# Reshaping a minibinder for a Syntrophomonas DUF2508 protein

The starting design is a helical minibinder of 63 residues that rests its first and third helices against a DUF2508 domain-containing protein from Syntrophomonas.

Target sequence: MKICATIWDWACNYLVLKEDDESKKEVSLEDMLQDAHREVQEAENLFARVEDEEMIDYAILNLQAAEKRYNYLLKIMKEQGKAEESLES

Starting design: NSPKVKAAIETIRSILIDFLRYGKADPVLKEEVARLINEIKEEDPEAGRRLEKLFIRVLKRLQ

Co-folded model of the target and the binder:
């Protein structure tokens, strides 16, 4: 029952985002980083709420994947800042 | 569940998330998690068993 409510919300959001994505596709690195951070928080919430044994492994992998994506975007953002500083010298 | 049990459950989850984030389970915190799980089992055996399974799967992931 809990899964059905979450899936329904996801499906509605997917349809809305698909329409906006076609007309507002302009995402900065900062926006991607903010989205990745939010997904880490959502993965932490799933991990905290997981009750089904089969979903435990998924929750762990999902959290690790979200954190890796977030750390990768952080790394890219920091490297772009360093490259700009090097050009000034 | 009592406020103490709820706080212990949240503490365990936070510690397990940190284990996954840093890829390493600090031995002192592992012992604390095991102790807290046993205390939770005395008041809410089902919740304690669920946390124990979660704990075991997290540790297995770190190997």
């Amino acid at each position: 029952m809990k899964i059905c409510a979450t899936i329904w919300d996801w499906a509605c959001n997917y349809l809305v985002l698909k329409e906006d994505d076609e007309s507002k596709k302009e995402v900065s690195l900062e926006d991607m980083l903010q989205d990745a951070h939010r997904e880490v928080q959502e993965a932490e919430n799933l991990f905290a709420r997981v009750e089904d044994e089969e979903m435990i492994d998924y929750a762990i992998l999902n959290l690790q994947a979200a954190e890796k994506r977030y750390n990768y975007l952080l790394k890219i953002m920091k490297e772009q800042g360093k490259a700009e500083e090097s050009l000034e010298s | 569940n009592s406020p103490k049990v709820k706080a212990a459950i949240e503490t365990i989850r936070s510690i397990l998330i940190d284990f996954l984030r840093y890829g390493k389970a600090d031995p002192v915190l592992k012992e604390e998690v095991a102790r807290l799980i046993n205390e939770i089992k005395e008041e809410d055996p089902e919740a304690g068993r669920r946390l124990e399974k979660l704990f075991i799967r997290v540790l297995k992931r770190l190997q």

All the complexes described here are computer models, and every binding outcome is predicted from them rather than measured.

Binder residues Leu16, Ile17, Leu20, Leu54 and Val58 cover a hydrophobic patch formed by target Phe47, Ile56, Ile60 and Leu63. Basic side chains surround them. Binder Arg21 forms salt bridges with target Glu44 and Glu67, and binder Arg57 with target Asp57. Binder Arg13 hydrogen-bonds to the backbone of target Ala48, and binder Arg61 to target Gln64.

Each variant makes replacements in the baseline, meaning the best binder so far.

## Leu20Phe and Arg61Ser

Note that this pair is expected to weaken the complex greatly. In the starting design, binder Leu20 lies against target Phe47 and Ile60, while Arg61 reaches target Ile60 and Gln64. The variant cannot be placed reliably, but the ring may crowd the patch, and serine is probably too short to stand in for arginine.

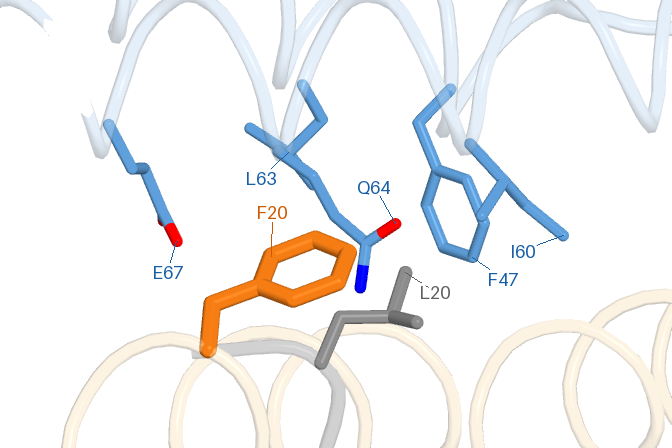
Leu20Phe laid onto the earlier pose, with the old side chain gray, the new one orange, and target Phe47, Ile60, Leu63, Gln64 and Glu67 blue. In every panel, a dashed line is a polar contact in that particular model; the text goes by what most predictions agree on, which may be fewer bonds.

## Ile17Val and Lys53Leu

Applied to the baseline, these replacements are predicted to disfavor binding. Binder Ile17 normally touches target Glu44, Phe47 and Leu63, and Lys53 lies beside target Glu53. No dependable pose emerges, although trimming a hydrophobic contact and removing a positive charge near an acid could both be costly.

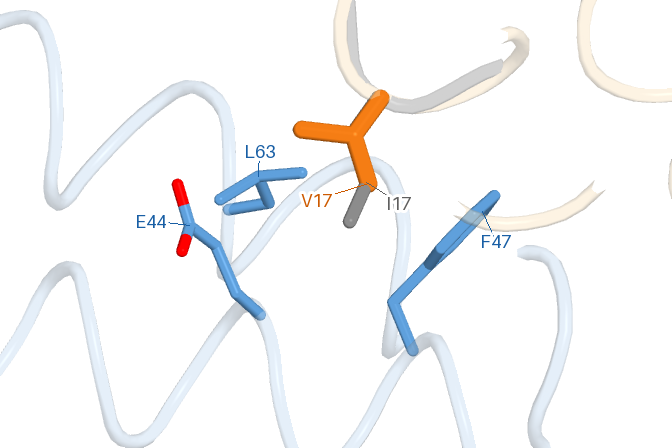
Ile17Val laid onto the earlier pose, beside target Glu44, Phe47 and Leu63.

## Glu46Ala and Leu54Lys

Owing to this pair, the modelled complex strengthens greatly, and both replacements enter the baseline. Like the leucine before it, binder Lys54 touches target Phe47 and Ile56. It also contacts target Val50 and hydrogen-bonds to the backbone of Phe47, Ala48 and Val50, where a target helix runs into a loop.

Helix ends like this expose carbonyl oxygens that suit lysine's charged tip, while its carbon stem can still cover a hydrophobic surface. Nearby, binder Lys53 gains a hydrogen bond to the backbone of target Glu51, though binder Arg13 loses its own backbone bond. Binder position 46 has no lasting contact before or after, so Lys54 is the likelier contributor, but the pair does not isolate it.

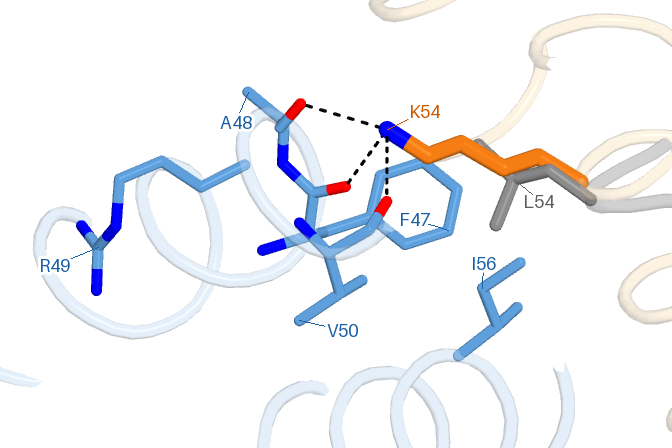
Leu54Lys with target Phe47, Ala48, Arg49, Val50 and Ile56.

## Ile17Val and Arg61Lys

Following these replacements, the binder is predicted to hold the target less tightly. Binder Val17 keeps isoleucine's partners, with less surface to offer them. Lys61 still touches target Ile60 and Gln64, but lacks arginine's hydrogen bond to Gln64 and its contact with target Leu61. Either shortening could matter.

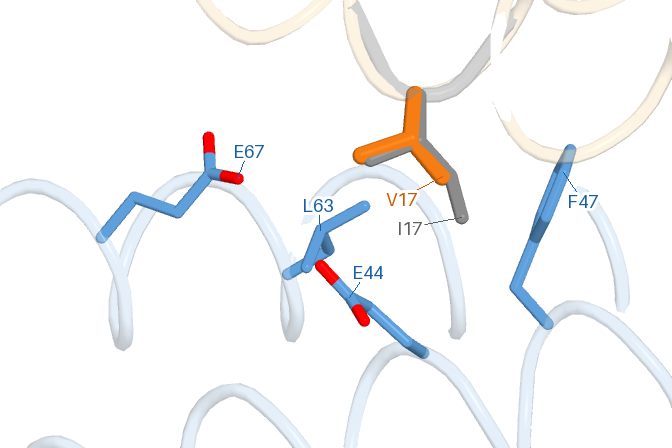
Ile17Val with target Glu44, Phe47, Leu63 and Glu67.

## Arg13Ala, Leu16Phe, Arg50Val and Lys54Asn

This set is expected to weaken the complex severely, and the model cannot settle on a placement. Valine cannot keep the salt bridge from binder Arg50 to target Glu51, and asparagine probably falls short of the backbone that Lys54 reaches. The other replacements alter side chains touching target Phe47, so the blame may be shared.

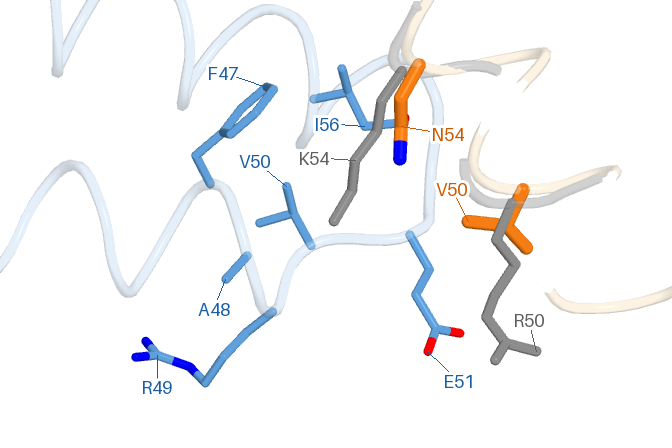
Lys54Asn and Arg50Val laid onto the earlier pose, near target Phe47 through Glu51 and Ile56.

## Arg13Lys, Leu20Ile, Arg21Ile and Lys54Glu

Applied to the baseline, this combination strongly disfavors predicted binding. Its pose is uncertain, but isoleucine cannot reproduce the salt bridges from binder Arg21 to target Glu44 and Glu67. Glutamate, in turn, cannot donate the hydrogen bonds that Lys54 gives the target backbone.

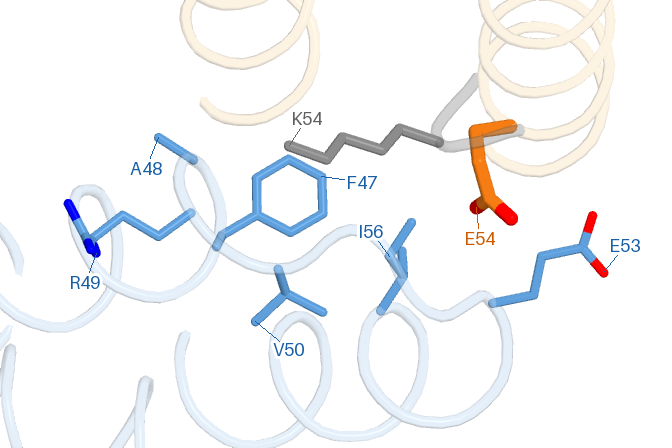
Lys54Glu with target Phe47 through Val50, Glu53 and Ile56.

## Arg13Ile and Arg57Tyr

With this pair, the modelled complex stays about as strong as before, and the baseline is unchanged. Binder Ile13 keeps arginine's contacts with target Phe47 and Ala48. Tyr57 gives up salt bridges to target Glu53 and Asp57, yet lies against both and against target Ile56. Close contact may make up for the missing charge.

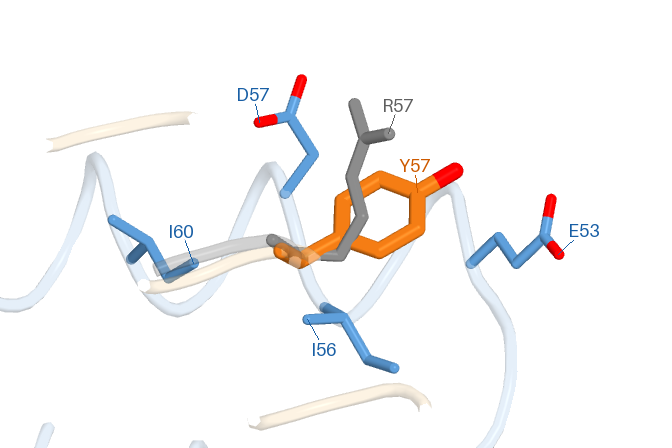
Arg57Tyr with target Glu53, Ile56, Asp57 and Ile60.

## Arg13Lys and Lys54Arg

Following this exchange, the binder is expected to bind far less tightly. Binder Lys13 gains a hydrogen bond to the backbone of target Ala48 but leaves Phe47. Arg54 still bonds to the backbone of target Phe47 and Val50, but no longer to Ala48, and binder Lys53 loses its bond to target Glu51. Charge is conserved, so shape may be the problem: arginine's broad tip perhaps fits poorly where lysine's compact one sits.

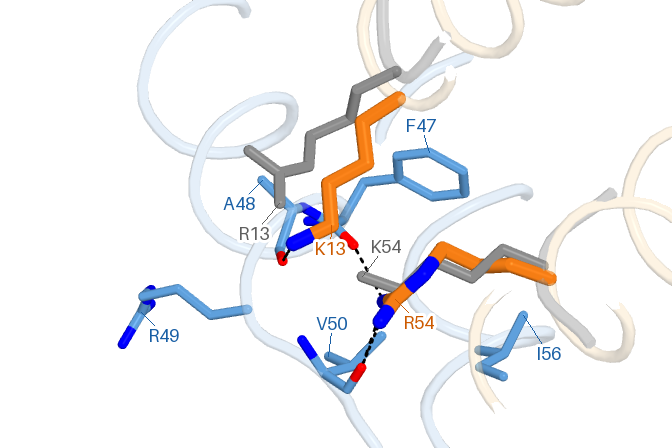
Lys54Arg and Arg13Lys with target Phe47 through Val50 and Ile56.

## Arg13Val and Lys54Phe

Note that these replacements are expected to weaken the complex greatly. No trustworthy pose results. Valine might preserve some of binder Arg13's contact with target Phe47 and Ala48, but a phenyl ring has no way to replace the hydrogen bonds of Lys54.

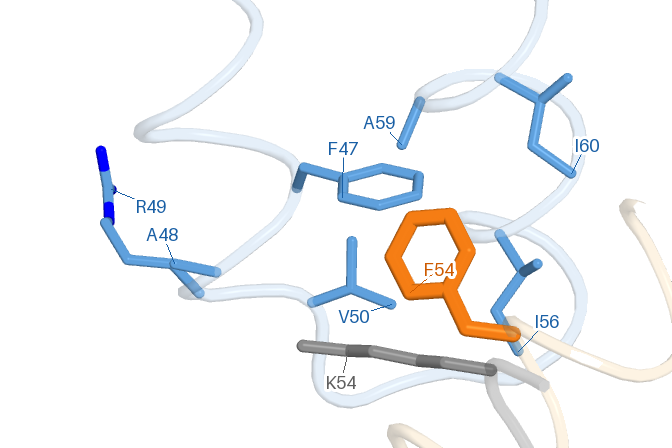
Lys54Phe with target Phe47 through Val50, Ile56, Ala59 and Ile60.

## Ile17Asn and Val58Leu

Applied to the baseline, this pair is predicted to disfavor binding sharply. Binder Asn17 retains target Glu44 but loses Phe47 and Leu63, while binder Leu58 keeps target Phe47 and loses Ile60. A polar residue and a differently branched one seem to cover the hydrophobic patch poorly, despite new contacts elsewhere.

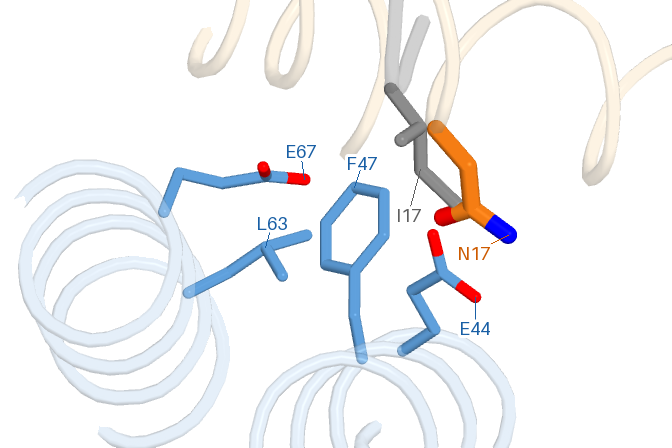
Ile17Asn with target Glu44, Phe47, Leu63 and Glu67.

## Ile12Val and Arg50Asn

Owing to these replacements, the modelled complex strengthens, and both are carried forward. Binder Asn50 trades arginine's salt bridge with target Glu51 for a hydrogen bond to the backbone of target Val50. A short amide may suit this loop better than a long, flexible arginine. Binder position 12 has no steady contact in either form, though an indirect effect is possible.

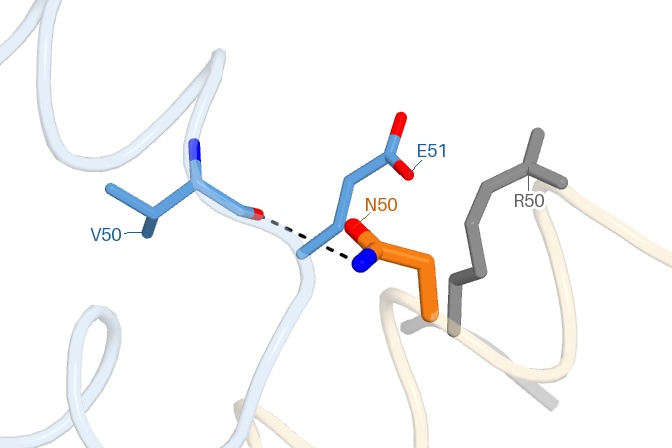
Arg50Asn with target Val50 and Glu51.

## Asn50Tyr and Lys54Asp

Following this pair, the binder is predicted to bind much less tightly. Both original residues hydrogen-bond to the target backbone around Val50. The variant's placement is unreliable, but aspartate would presumably face carbonyl oxygens with a negative charge, and tyrosine may crowd the loop.

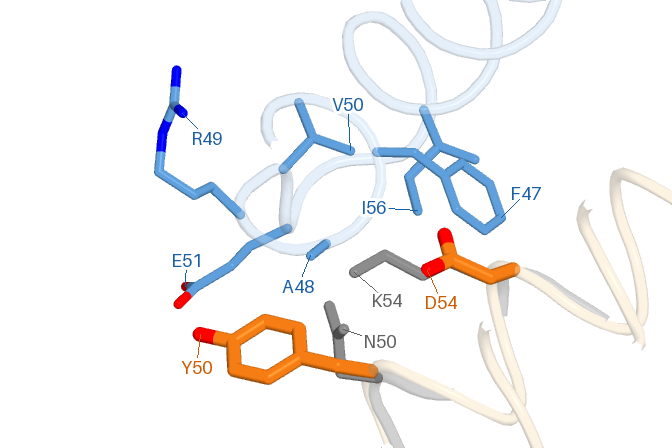
Lys54Asp and Asn50Tyr laid onto the earlier pose, near target Phe47 through Glu51 and Ile56.

## Leu16Pro and Arg57His

These replacements are expected to weaken the complex greatly. Binder Pro16 loses leucine's contact with target Phe47 and may distort the first helix, since proline lacks a backbone amide hydrogen. His57 still touches target Glu53 and Ile56, but offers only a hydrogen bond to target Asp57 in place of arginine's salt bridges.

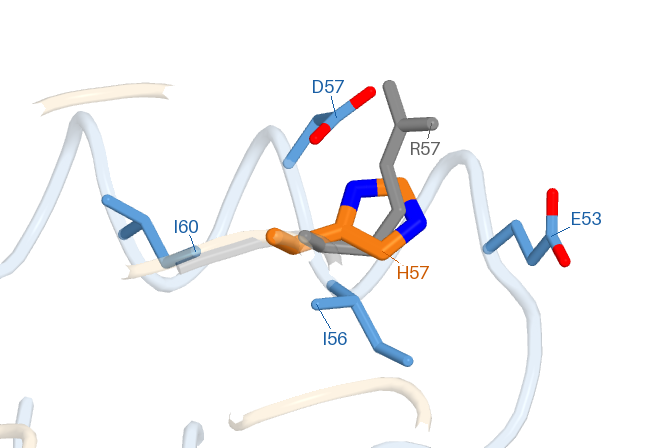
Arg57His with target Glu53, Ile56, Asp57 and Ile60.

## Leu20Ile and Arg61Met

Applied to the baseline, this pair is roughly neutral for predicted binding and is not kept. Binder Leu20 touches only target Ile60, whereas Ile20 also reaches Phe47, Leu63 and Gln64. Met61 lies along target Asp57, Ile60 and Leu61 but loses the hydrogen bond to Gln64. The gains and losses may cancel.

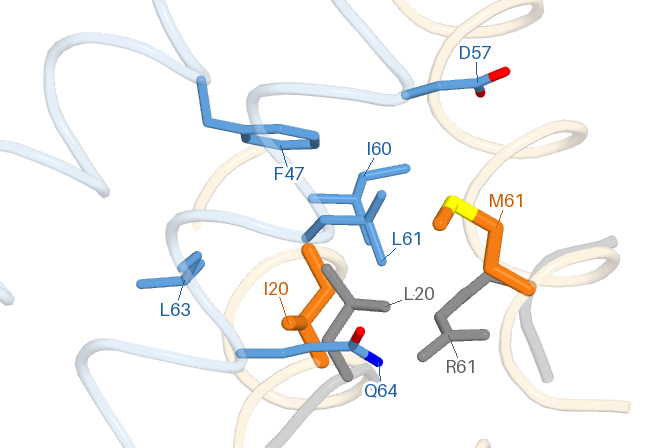
Arg61Met and Leu20Ile with target Phe47, Asp57, Ile60, Leu61, Leu63 and Gln64.

## Leu20Asn and Lys54Tyr

Owing to this pair, the modelled complex weakens severely, and its arrangement is uncertain. Asparagine is probably a poor substitute for leucine against target Ile60. Tyrosine can donate a hydrogen bond, but its rigid ring is unlikely to follow lysine's path to the target backbone.

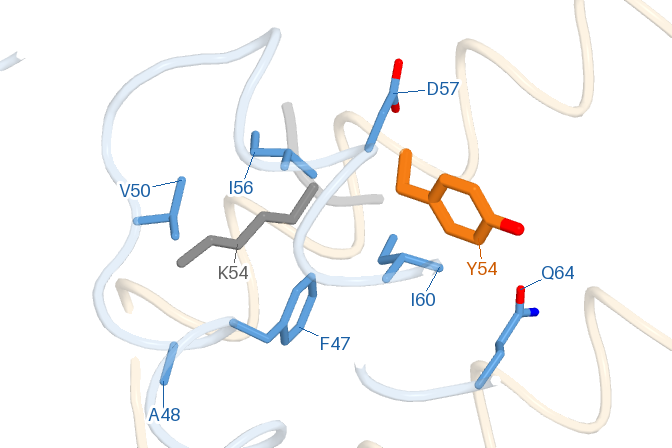
Lys54Tyr with target Phe47, Ala48, Val50, Ile56, Asp57, Ile60 and Gln64.

## Leu20Tyr and Lys54Glu

Following these replacements, the binder is expected to bind far less tightly. Without a reliable pose, the old contacts are the only guide. Tyrosine adds bulk beside target Ile60, and glutamate reverses the charge that faces the target backbone at Phe47, Ala48 and Val50.

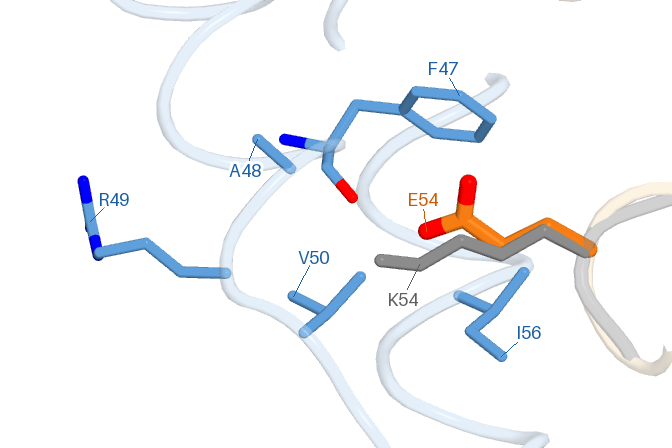
Lys54Glu laid onto the earlier pose, near target Phe47 through Val50 and Ile56.

## Leu16Lys and Leu20Met

Note that this pair is expected to weaken the complex. The binder shifts: Lys16 leaves target Phe47 for a salt bridge with Glu67, and Met20 loses target Ile60 without finding a steady partner. Binder Ile9 moves onto target Glu44 and Phe47 as binder Arg13 leaves Phe47 and Ala48. The new contacts apparently do not repay the lost ones.

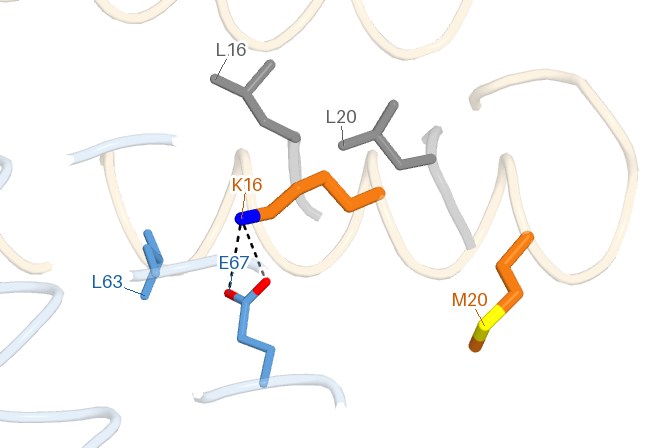
Leu16Lys and Leu20Met near target Leu63 and Glu67, with the old binder laid onto the new pose.

## Arg13His, Ile40Val, Ile56Asp and Arg61Ala

Applied to the baseline, this set is predicted to favor binding, and all of it is kept. Binder His13 preserves contact with target Phe47 and Ala48, and binder Asn50 now touches target Glu51. Ala61 only grazes target Ile60, giving up arginine's hydrogen bond to Gln64. Binder positions 40 and 56 have no lasting target contact before or after. The contacts do not readily explain the gain.

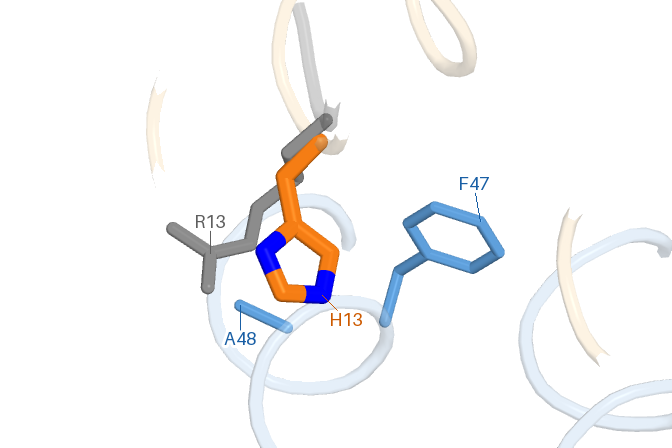
Arg13His with target Phe47 and Ala48.

## Leu20Arg and Lys53Phe

Following this pair, the binder is predicted to bind less tightly. Binder Arg20 leaves target Ile60 for Leu63, Gln64 and a salt bridge with Glu67. Phe53 still touches target Glu53 and Ile56 but loses the hydrogen bond to the Glu51 backbone, and binder Arg57 parts from target Glu53. These losses seem to outweigh the new salt bridge.

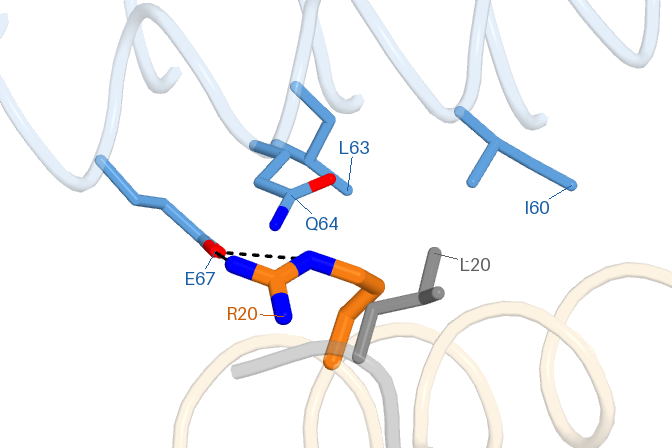
Leu20Arg with target Ile60, Leu63, Gln64 and Glu67.

## The final design

The best design is the baseline left by Arg13His, Ile40Val, Ile56Asp and Arg61Ala, which also carries Glu46Ala, Leu54Lys, Ile12Val and Arg50Asn. Its predicted binding is far better than that of the starting design, and its interface is modelled with confidence.

Final sequence: NSPKVKAAIETVHSILIDFLRYGKADPVLKEEVARLINEVKEEDPAAGRNLEKKFDRVLKALQ

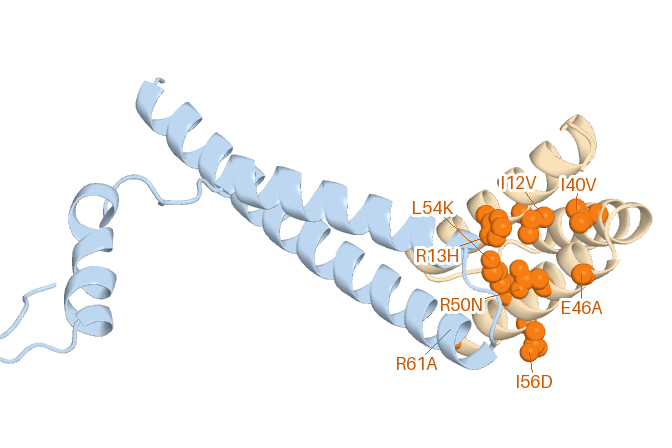
The final complex, with the target pale blue, the binder pale orange and side chains that differ from the start as orange spheres.

## What this target wants from a binder

The predictions favor lysine at binder position 54, where it lies against target Phe47 and Ile56 and hydrogen-bonds to the backbone at the end of a target helix. Every variant that replaces it, whether with an acid, an amide, an aromatic ring or even arginine, fares far worse, although each carries other replacements too.

They also favor aliphatic side chains over target Phe47, Ile60 and Leu63: binder Leu16, Ile17, Val58 and leucine, or perhaps isoleucine, at position 20. Around that core, binder Arg21 and Arg57 pair with target acids, while Asn50 and Lys53 meet the target loop at Glu51. Binder positions 13, 57 and 61 appear more forgiving, since each loses its arginine in a variant that holds level or improves.

The models argue against polar, charged or aromatic replacements in the aliphatic core, proline in the first helix, and hydrophobic replacements for binder Lys53. An extra salt bridge at the edge does not appear worth uncovering the target's hydrophobic patch.